Sequence variants of a minibinder against a Streptomyces DUF4873 protein

The target is a DUF4873 domain-containing protein from Streptomyces.

Target sequence: MTTYQGPVTVVADDVDVTMQADLSVAKEGHWGGRLSDYEDADMFKVLASDSALMRLPDGKQGRFVLEGKLAPGQTAMGVLGSGPAPF

Starting binder sequence: MDYVKALEEIVEVLLARIPNPRLKREGRRLGFKMIRKYKKVLRRAGGSYSQEDIKEEVRFLVRNFAAWLKKKGAIEISDKELEELMNRYMN

Predicted complex (target, then binder):
Amino acid sequence: MTTYQGPVTVVADDVDVTMQADLSVAKEGHWGGRLSDYEDADMFKVLASDSALMRLPDGKQGRFVLEGKLAPGQTAMGVLGSGPAPF
Amino acid sequence: MDYVKALEEIVEVLLARIPNPRLKREGRRLGFKMIRKYKKVLRRAGGSYSQEDIKEEVRFLVRNFAAWLKKKGAIEISDKELEELMNRYMN
């Protein structure tokens, strides 16, 4: 199982900001996880974007969409990656 | 309760308060894009979301949309006023 915990740069429309990510790869090669440590206004642009990217510190990138439920008291948003995992 | 309809109605209320026509147009485009994407999420879930889950997610979406509108200077609305607006449509 491959995982990544740490900062990512999220790029969506005119947003280019650092967030914290907790990511993993499933057996089928699908990847995803959670984003946190973001301002609500920045997350809105990700929510409304068709072309969100995350960039890891080593320069690898992956496209993603937001998914999943926000539990009460949680400040993290679920992500589902497209294509190869960038970690 | 149809919380997705409440989301649409709340978005319309917020958009109606935007005096700047350019920001109103952009806010409408992005706000309804957000709603469309959320409807796809619910459809893919095949009805597995509880009403309370949907309610809380709609509150999250409204807060994020309002935060963006405030950051752009499109509207002025206090956190208290925003909570009261959501309660009016979702309770």
């Amino acid at each position: 199982m491959t995982t990544y915990q740490g900062p990512v740069t999220v790029v969506a429309d005119d947003v280019d900001v650092t967030m914290q990510a907790d990511l993993s790869v499933a057996k089928e090669g699908h990847w995803g996880g959670r984003l946190s440590d973001y301002e609500d206004a920045d997350m809105f642009k990700v929510l409304a974007s068709d072309s969100a990217l995350m960039r890891l510190p080593d320069g690898k990138q992956g496209r993603f969409v937001l998914e999943g439920k926000l539990a009460p008291g949680q400040t993290a948003m679920g992500v589902l990656g497209s294509g190869p995992a960038p970690f | 309760m149809d919380y997705v309809k409440a989301l649409e109605e709340i978005v319309e209320v917020l958009l109606a308060r935007i005096p700047n026509p350019r920001l109103k147009r952009e806010g409408r485009r992005l706000g309804f894009k957000m709603i469309r994407k959320y409807k796809k999420v619910l459809r893919r879930a095949g009805g597995s979301y509880s009403q309370e889950d949907i309610k809380e997610e709609v509150r999250f979406l409204v807060r994020n949309f309002a935060a963006w509108l405030k950051k752009k200077g499109a509207i002025e609305i206090s956190d208290k006023e925003l909570e009261e607006l959501m309660n009016r449509y979702m309770n």

All structures and outcomes described here are computed predictions, untested by experiment.

Round 1. The A67R variant's predicted engagement with the target remains steady. Ala67, in the binder's third helix, rests against target Asp40, whereas arginine only grazes target Ala41. The added positive charge finds no salt bridge despite the nearby aspartate, and the starting design is retained.

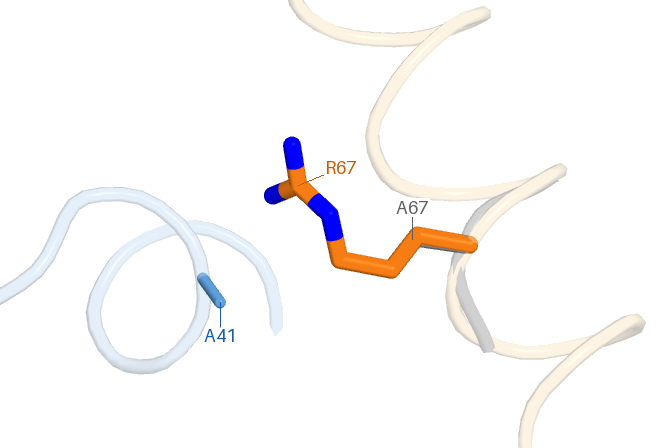
A67R near target Ala41, with the old binder laid onto the new pose, the old side chain gray, the new one orange and the target blue. Dashes in these pictures mark polar contacts in a single prediction; a bond that most other predictions lack is treated as absent in the text.

Round 2. Introduced together, F65S, A67I and K71R are a predicted setback for binding. The original third-helix residues cover target Phe44, Asp40 and Ala41, and binder Lys71 pairs with target Asp42. The variant cannot be placed reliably and is dropped. Losing the aromatic contact with Phe44 is a plausible cause, although the swaps are not separated.

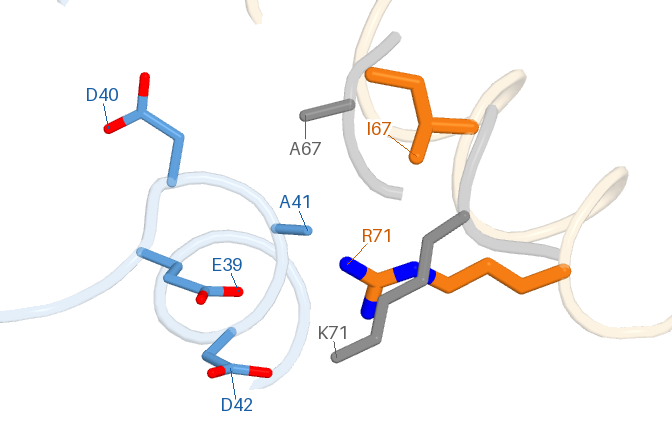
K71R and A67I beside target Glu39, Asp40, Ala41 and Asp42.

Round 3. Modeling suggests that K33M with D53N loosens binding relative to the starting design. Binder Lys33, in the second helix, forms a salt bridge with target Asp50, as binder Asp53, in the third, does with target Lys69. Both swaps remove a charge, but the variant's position is too uncertain to show which matters. Neither is kept.

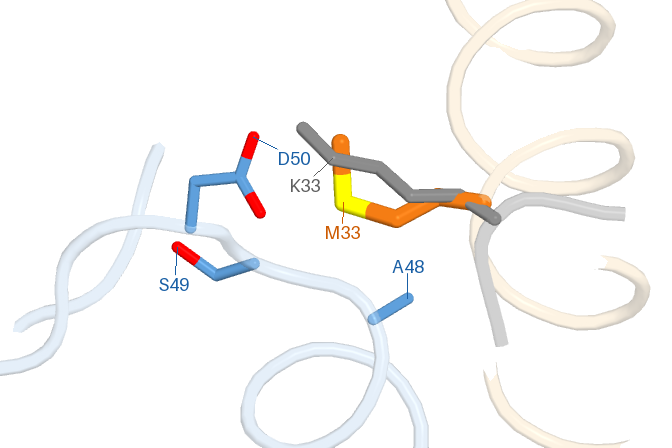
K33M beside target Ala48, Ser49 and Asp50.

Round 4. For N64T, the computed verdict is strongly stabilizing for binding, making this the best design so far. Like asparagine, threonine at this third-helix position touches target Asp40, Phe44 and Leu47. Elsewhere, binder Phe60 gains target Tyr38, while binder Asp53 loses its salt bridge. A less polar side chain probably suits the hydrophobic surface of Phe44 and Leu47 better than an amide does.

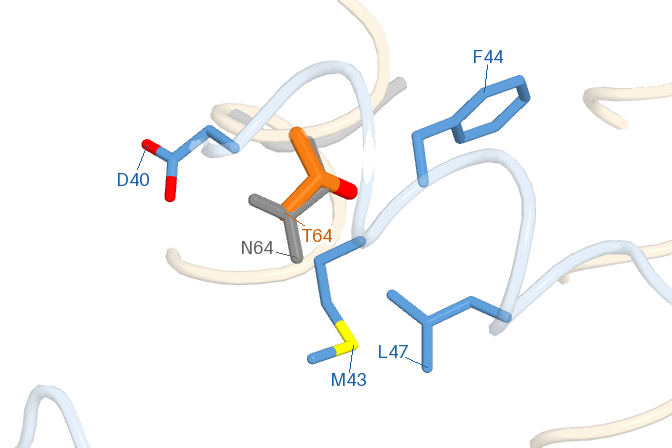
N64T among target Asp40, Met43, Phe44 and Leu47.

Round 5. With K37N, D53I and E56S, predicted engagement with the target intensifies. In the second helix, Asn37 gives up the lysine's packing but keeps a hydrogen bond to the target backbone at Ser49 and adds another at Leu47. In the third, Ile53 lies against target Leu70 and Ala71, and Ser56 bonds to their backbone, where the former acidic residues made little contact. Any of these may contribute, and all three swaps carry forward.

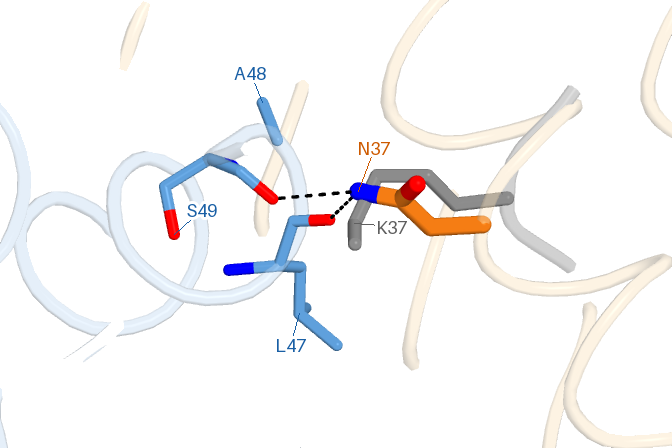
K37N beside target Leu47, Ala48 and Ser49.

Round 6. Introduced into this binder, E52L is predicted to be a neutral change for binding. Glutamate and leucine at this third-helix position both lean on target Pro72, so greater hydrophobicity brings no new partner. Glu52 stays.

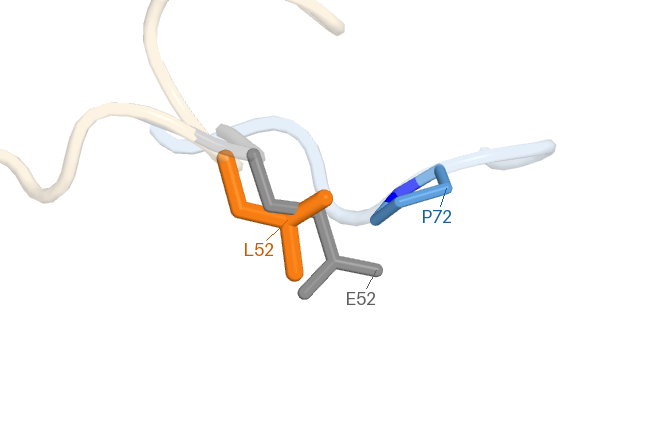
E52L beside target Pro72.

Round 7. The modeled complex suggests that F60L leaves binding about level with the best design so far. Phe60, in the binder's third helix, reaches target Tyr38, Met43, Leu70 and Met77, of which the smaller leucine keeps Leu70 and Met77. New contacts from binder Met34 to target Leu47 and binder Ile53 to target Lys69 may compensate. The swap is not adopted in this round.

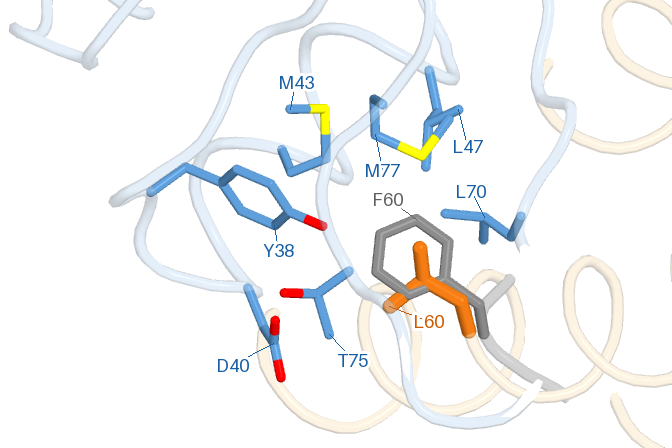
F60L among target Tyr38, Met43, Leu70 and Met77.

Round 8. For M34Y with V41W, the computed verdict is destabilizing for binding. Both second-helix residues extend their reach: Tyr34 adds target Leu47, and Trp41 spreads from target Glu67 to Leu47, Leu66, Gly68 and Met77. However, binder Leu30 leaves target Ala48, binder Leu61 leaves Leu47, and binder Tyr49 loses its hydrogen bond to the Glu67 backbone. The added bulk seems to displace useful contacts, and the pair is discarded.

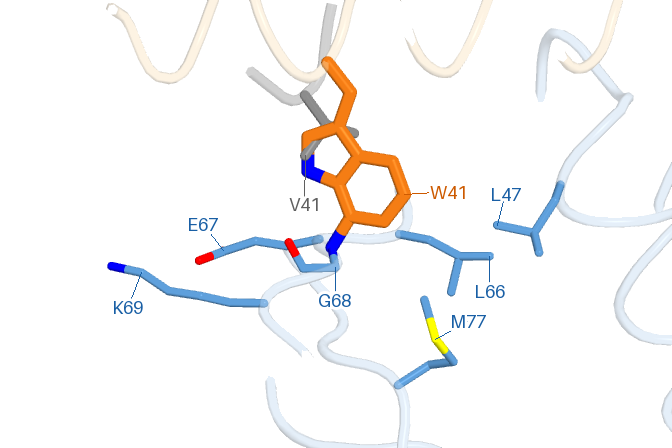
V41W against target Leu47, Leu66, Glu67, Gly68 and Met77.

Round 9. With N37W and F65M, predicted engagement holds steady. Binder Trp37 exchanges the asparagine's hydrogen bonds for a bond to the backbone of target Leu66 and packing against Leu47, Leu66, Gly68 and Met77. Binder Met65 still covers target Phe44. Losses elsewhere, including the hydrogen bond from binder Tyr49, may offset the gains, and neither swap is retained.

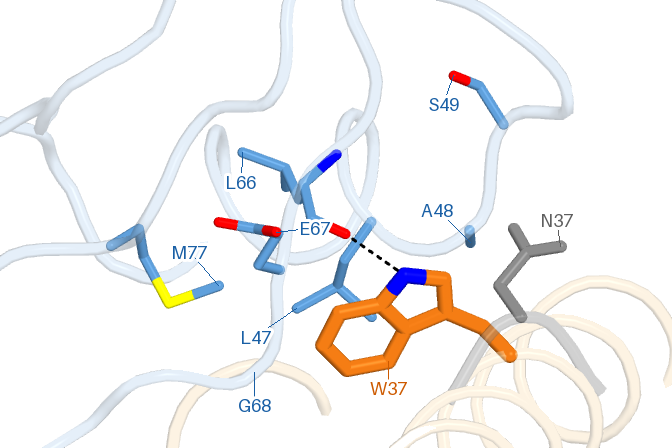
N37W near target Leu47, Ser49, Leu66, Gly68 and Met77.

Round 10. Introduced alone, K71I is expected to be neutral for binding. Isoleucine preserves the contact with target Ala41 but cannot form the salt bridge to target Asp42, which suggests that this charge pair contributes little. Lys71 remains.

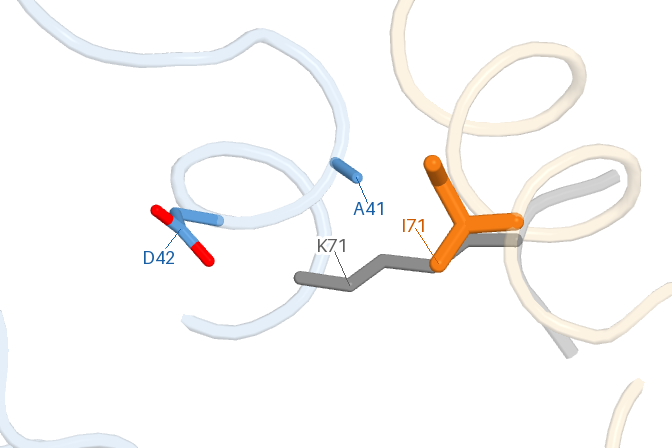
K71I beside target Ala41 and Asp42.

Round 11. The modeled complex indicates that T64M does not appreciably change binding. Methionine keeps threonine's contacts with target Asp40, Phe44 and Leu47 and adds Met43, while binder Ala67 parts from target Ala41. The site appears to accept a longer side chain that is flexible and nonpolar. Thr64 is kept.

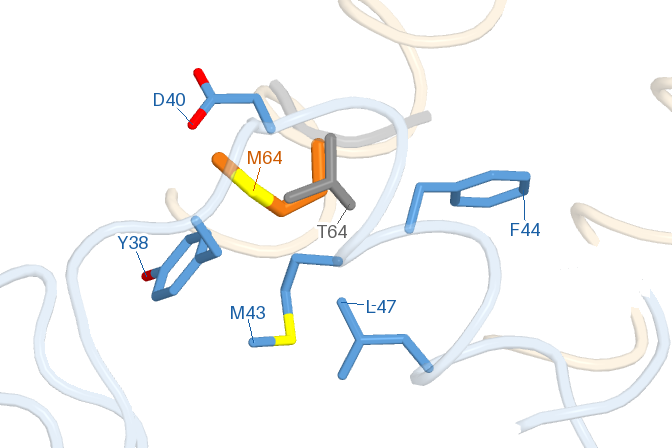
T64M among target Tyr38, Asp40, Met43, Phe44 and Leu47.

Round 12. For L30I with N37S, the predicted verdict is strongly destabilizing for binding. Beforehand, Leu30 in the binder's second helix covers target Phe44, Lys45 and Ala48, and binder Asn37 bonds to the target backbone. No dependable arrangement emerges for the variant, which is rejected. Serine may be too short for those bonds, or isoleucine's branching may fit poorly.

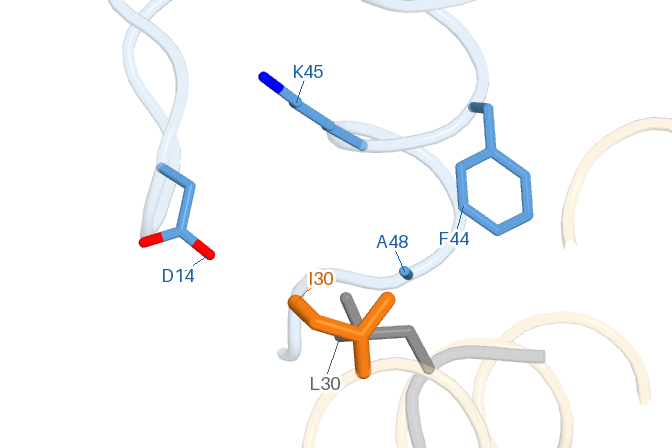
L30I near target Asp14, Phe44, Lys45 and Ala48.

Round 13. The E57D variant's predicted engagement with the target intensifies, and it becomes the best design so far. This third-helix residue keeps its hydrogen bonds to the backbone of target Lys69 and Leu70 and its contact with Gly68, although it no longer packs against Leu70. Binder Ile53 gains Lys69, and binder Ser56 loses target Pro72. The shorter side chain may hold the same bonds with less loss of flexibility.

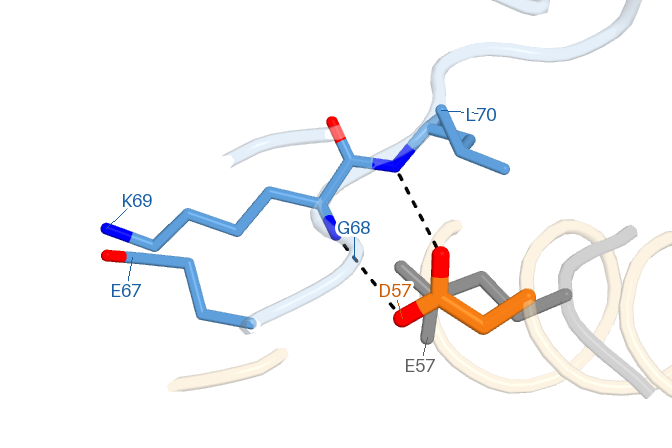
E57D beside target Glu67, Gly68, Lys69 and Leu70.

Round 14. Introduced into this binder, Y49V and S56A are a predicted setback for binding. Tyr49, in a binder loop, bonds to the backbone of target Glu67 and lies along Lys69, while binder Ser56 bonds to the backbone of target Leu70. Neither replacement has a hydroxyl or maintains contact with the target. Either loss could explain the decline, and both earlier residues stay.

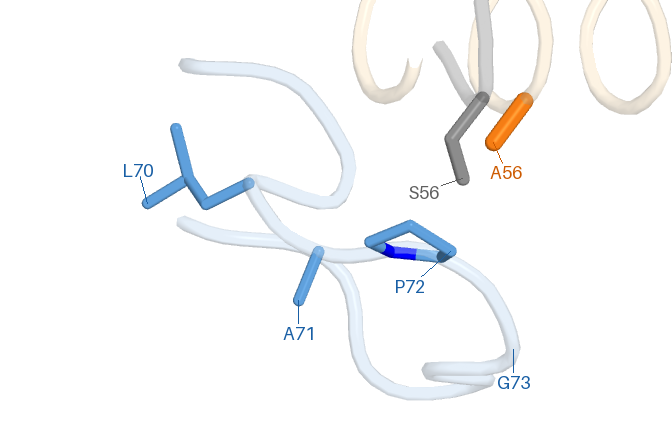
S56A beside target Leu70, Ala71, Pro72 and Gly73.

Round 15. The modeled complex suggests that E52K with F60L tightens binding, and both swaps carry forward. Binder Lys52 only brushes target Pro72, where glutamate rested against it. Leu60 retains just target Leu70 of the phenylalanine's partners, and binder Ile53 gains contact with that same leucine. These mostly reduced contacts do not explain the improvement. F60L alone is neutral in round 7, but that design lacks E57D, so the gain cannot be assigned to E52K.

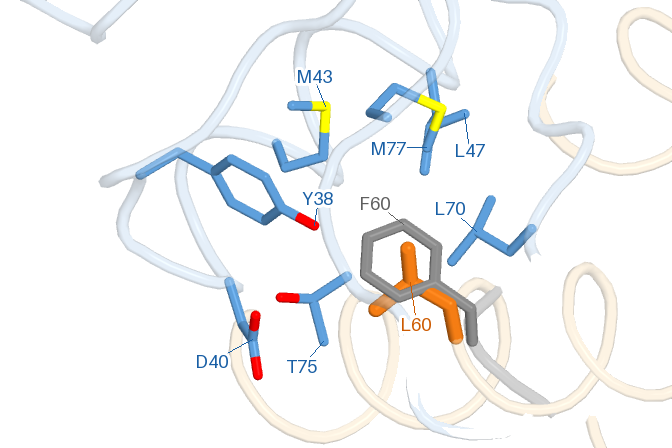
F60L with target Tyr38, Met43, Leu47, Leu70 and Met77.

Round 16. For I53Y, D57T and W68V together, the computed verdict is strongly destabilizing for binding. In the binder's third helix, Ile53 and Asp57 engage target Lys69 and Leu70, and Trp68 spans target Ala41, Phe44 and Lys45. The variant has no trustworthy placement and is set aside. Disturbing both regions at once may be responsible.

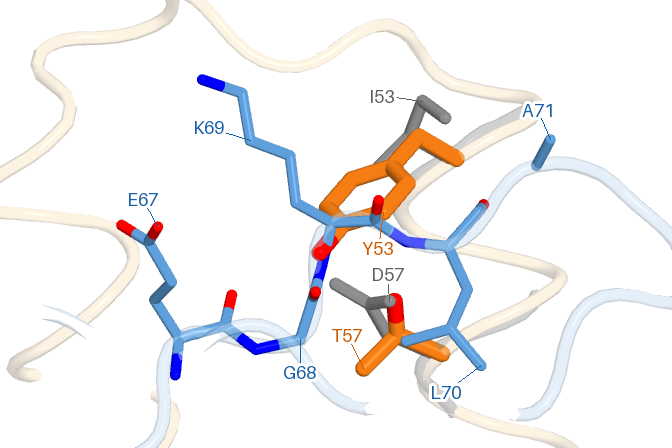
I53Y and D57T beside target Glu67 through Ala71, with the variant laid onto the earlier design's pose.

Round 17. The I53V variant's predicted engagement remains steady. The shorter valine keeps contact with target Lys69 and gives up Leu70, so a smaller branched hydrophobic residue appears sufficient. The binder retains Ile53.

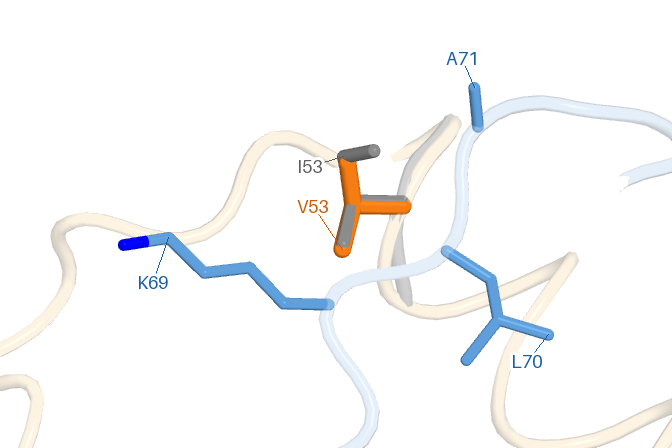
I53V beside target Lys69, Leu70 and Ala71.

Round 18. Introduced together, L30R, D57L and R63K are a large predicted setback for binding. The binder docks differently, with Arg30 close to the like charge of target Lys45. Binder Leu57 meets target Phe44 and Pro72 in place of the aspartate's backbone bonds, and third-helix Lys63 loses the arginine's faint contact with target Asp40 and Thr75. Repulsion and lost hydrogen bonding are both plausible causes. None of the swaps is kept.

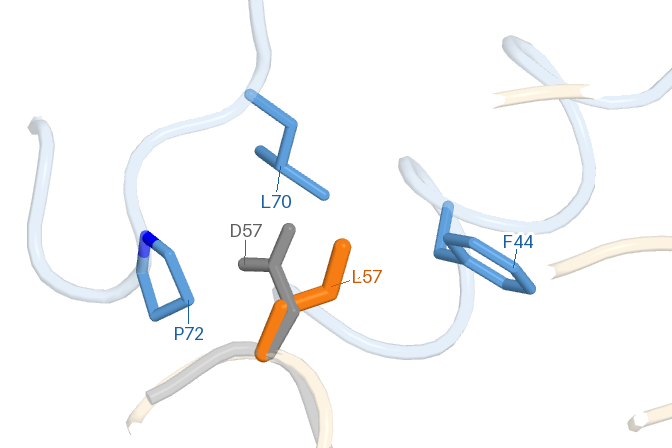
D57L near target Phe44, Leu70 and Pro72, with the old binder laid onto the new pose.

Round 19. The modeled complex suggests that T64H greatly loosens binding relative to the best design so far. Histidine keeps threonine's partners and adds target Tyr38 and a hydrogen bond to target Asp40. Binder Leu60 gains target Met77, while binder Ile53 loses target Leu70. The contacts alone do not account for so large a decline, though a rigid, polar ring may be costly to bury here. Thr64 stays.

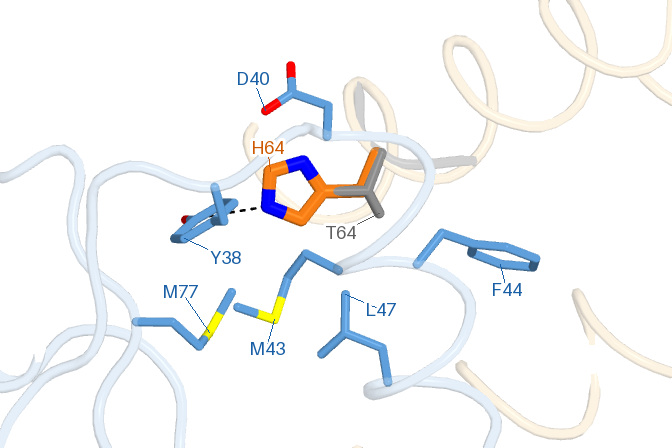
T64H among target Tyr38, Asp40, Met43, Phe44, Leu47 and Met77.

The best design overall is that of round 15, which carries K37N, E52K, D53I, E56S, E57D, F60L and N64T. It is predicted to bind far better than the starting design, and its interface is modeled with confidence.

Final binder sequence: MDYVKALEEIVEVLLARIPNPRLKREGRRLGFKMIRNYKKVLRRAGGSYSQKIIKSDVRLLVRTFAAWLKKKGAIEISDKELEELMNRYMN

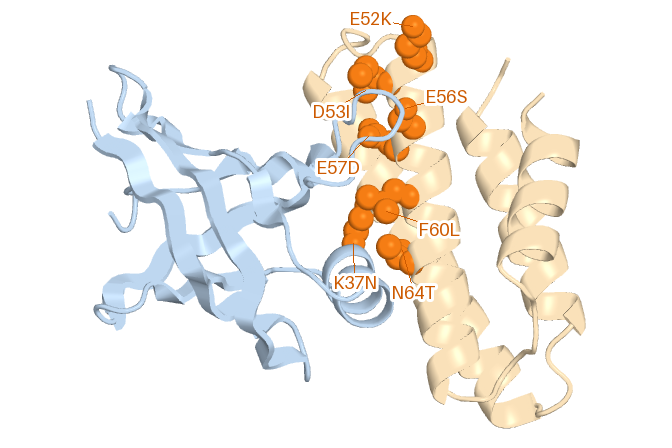
The whole final complex, with the target pale blue, the binder pale orange and the side chains that differ from the start as orange spheres.

The predictions favor a binder that covers the target helix around Phe44, Leu47 and Ala48 with largely nonpolar side chains, supplied here by Leu30, Met34, Leu61, Thr64, Phe65 and Trp68. The clearest evidence concerns binder position 64, where threonine and methionine perform alike, while asparagine and histidine fare far worse than threonine. At the edge of this patch, binder Lys33 pairs with target Asp50 and binder Asn37 bonds to the target backbone, although tryptophan at 37 is tolerated alongside F65M.

Along target Glu67 to Leu70, the predictions favor side chains that can hydrogen-bond to exposed backbone: aspartate in preference to glutamate at binder position 57 and, on joint evidence, tyrosine at 49 and serine at 56. Beside them, isoleucine or valine serves at 53, and leucine or phenylalanine at 60. Binder positions 52, 67 and 71 tolerate the single swaps tried.

On the less certain evidence of combined swaps, the changes to avoid are a positive charge at binder position 30, bulky aromatics at both 34 and 41, small residues at 65 or 68, and removal of the carboxylate at 57 or of the charges at both 33 and 53 in the starting design. Added contact does not by itself improve predicted binding, which seems to depend more on side chains that match the local polarity and leave their neighbors' interactions intact.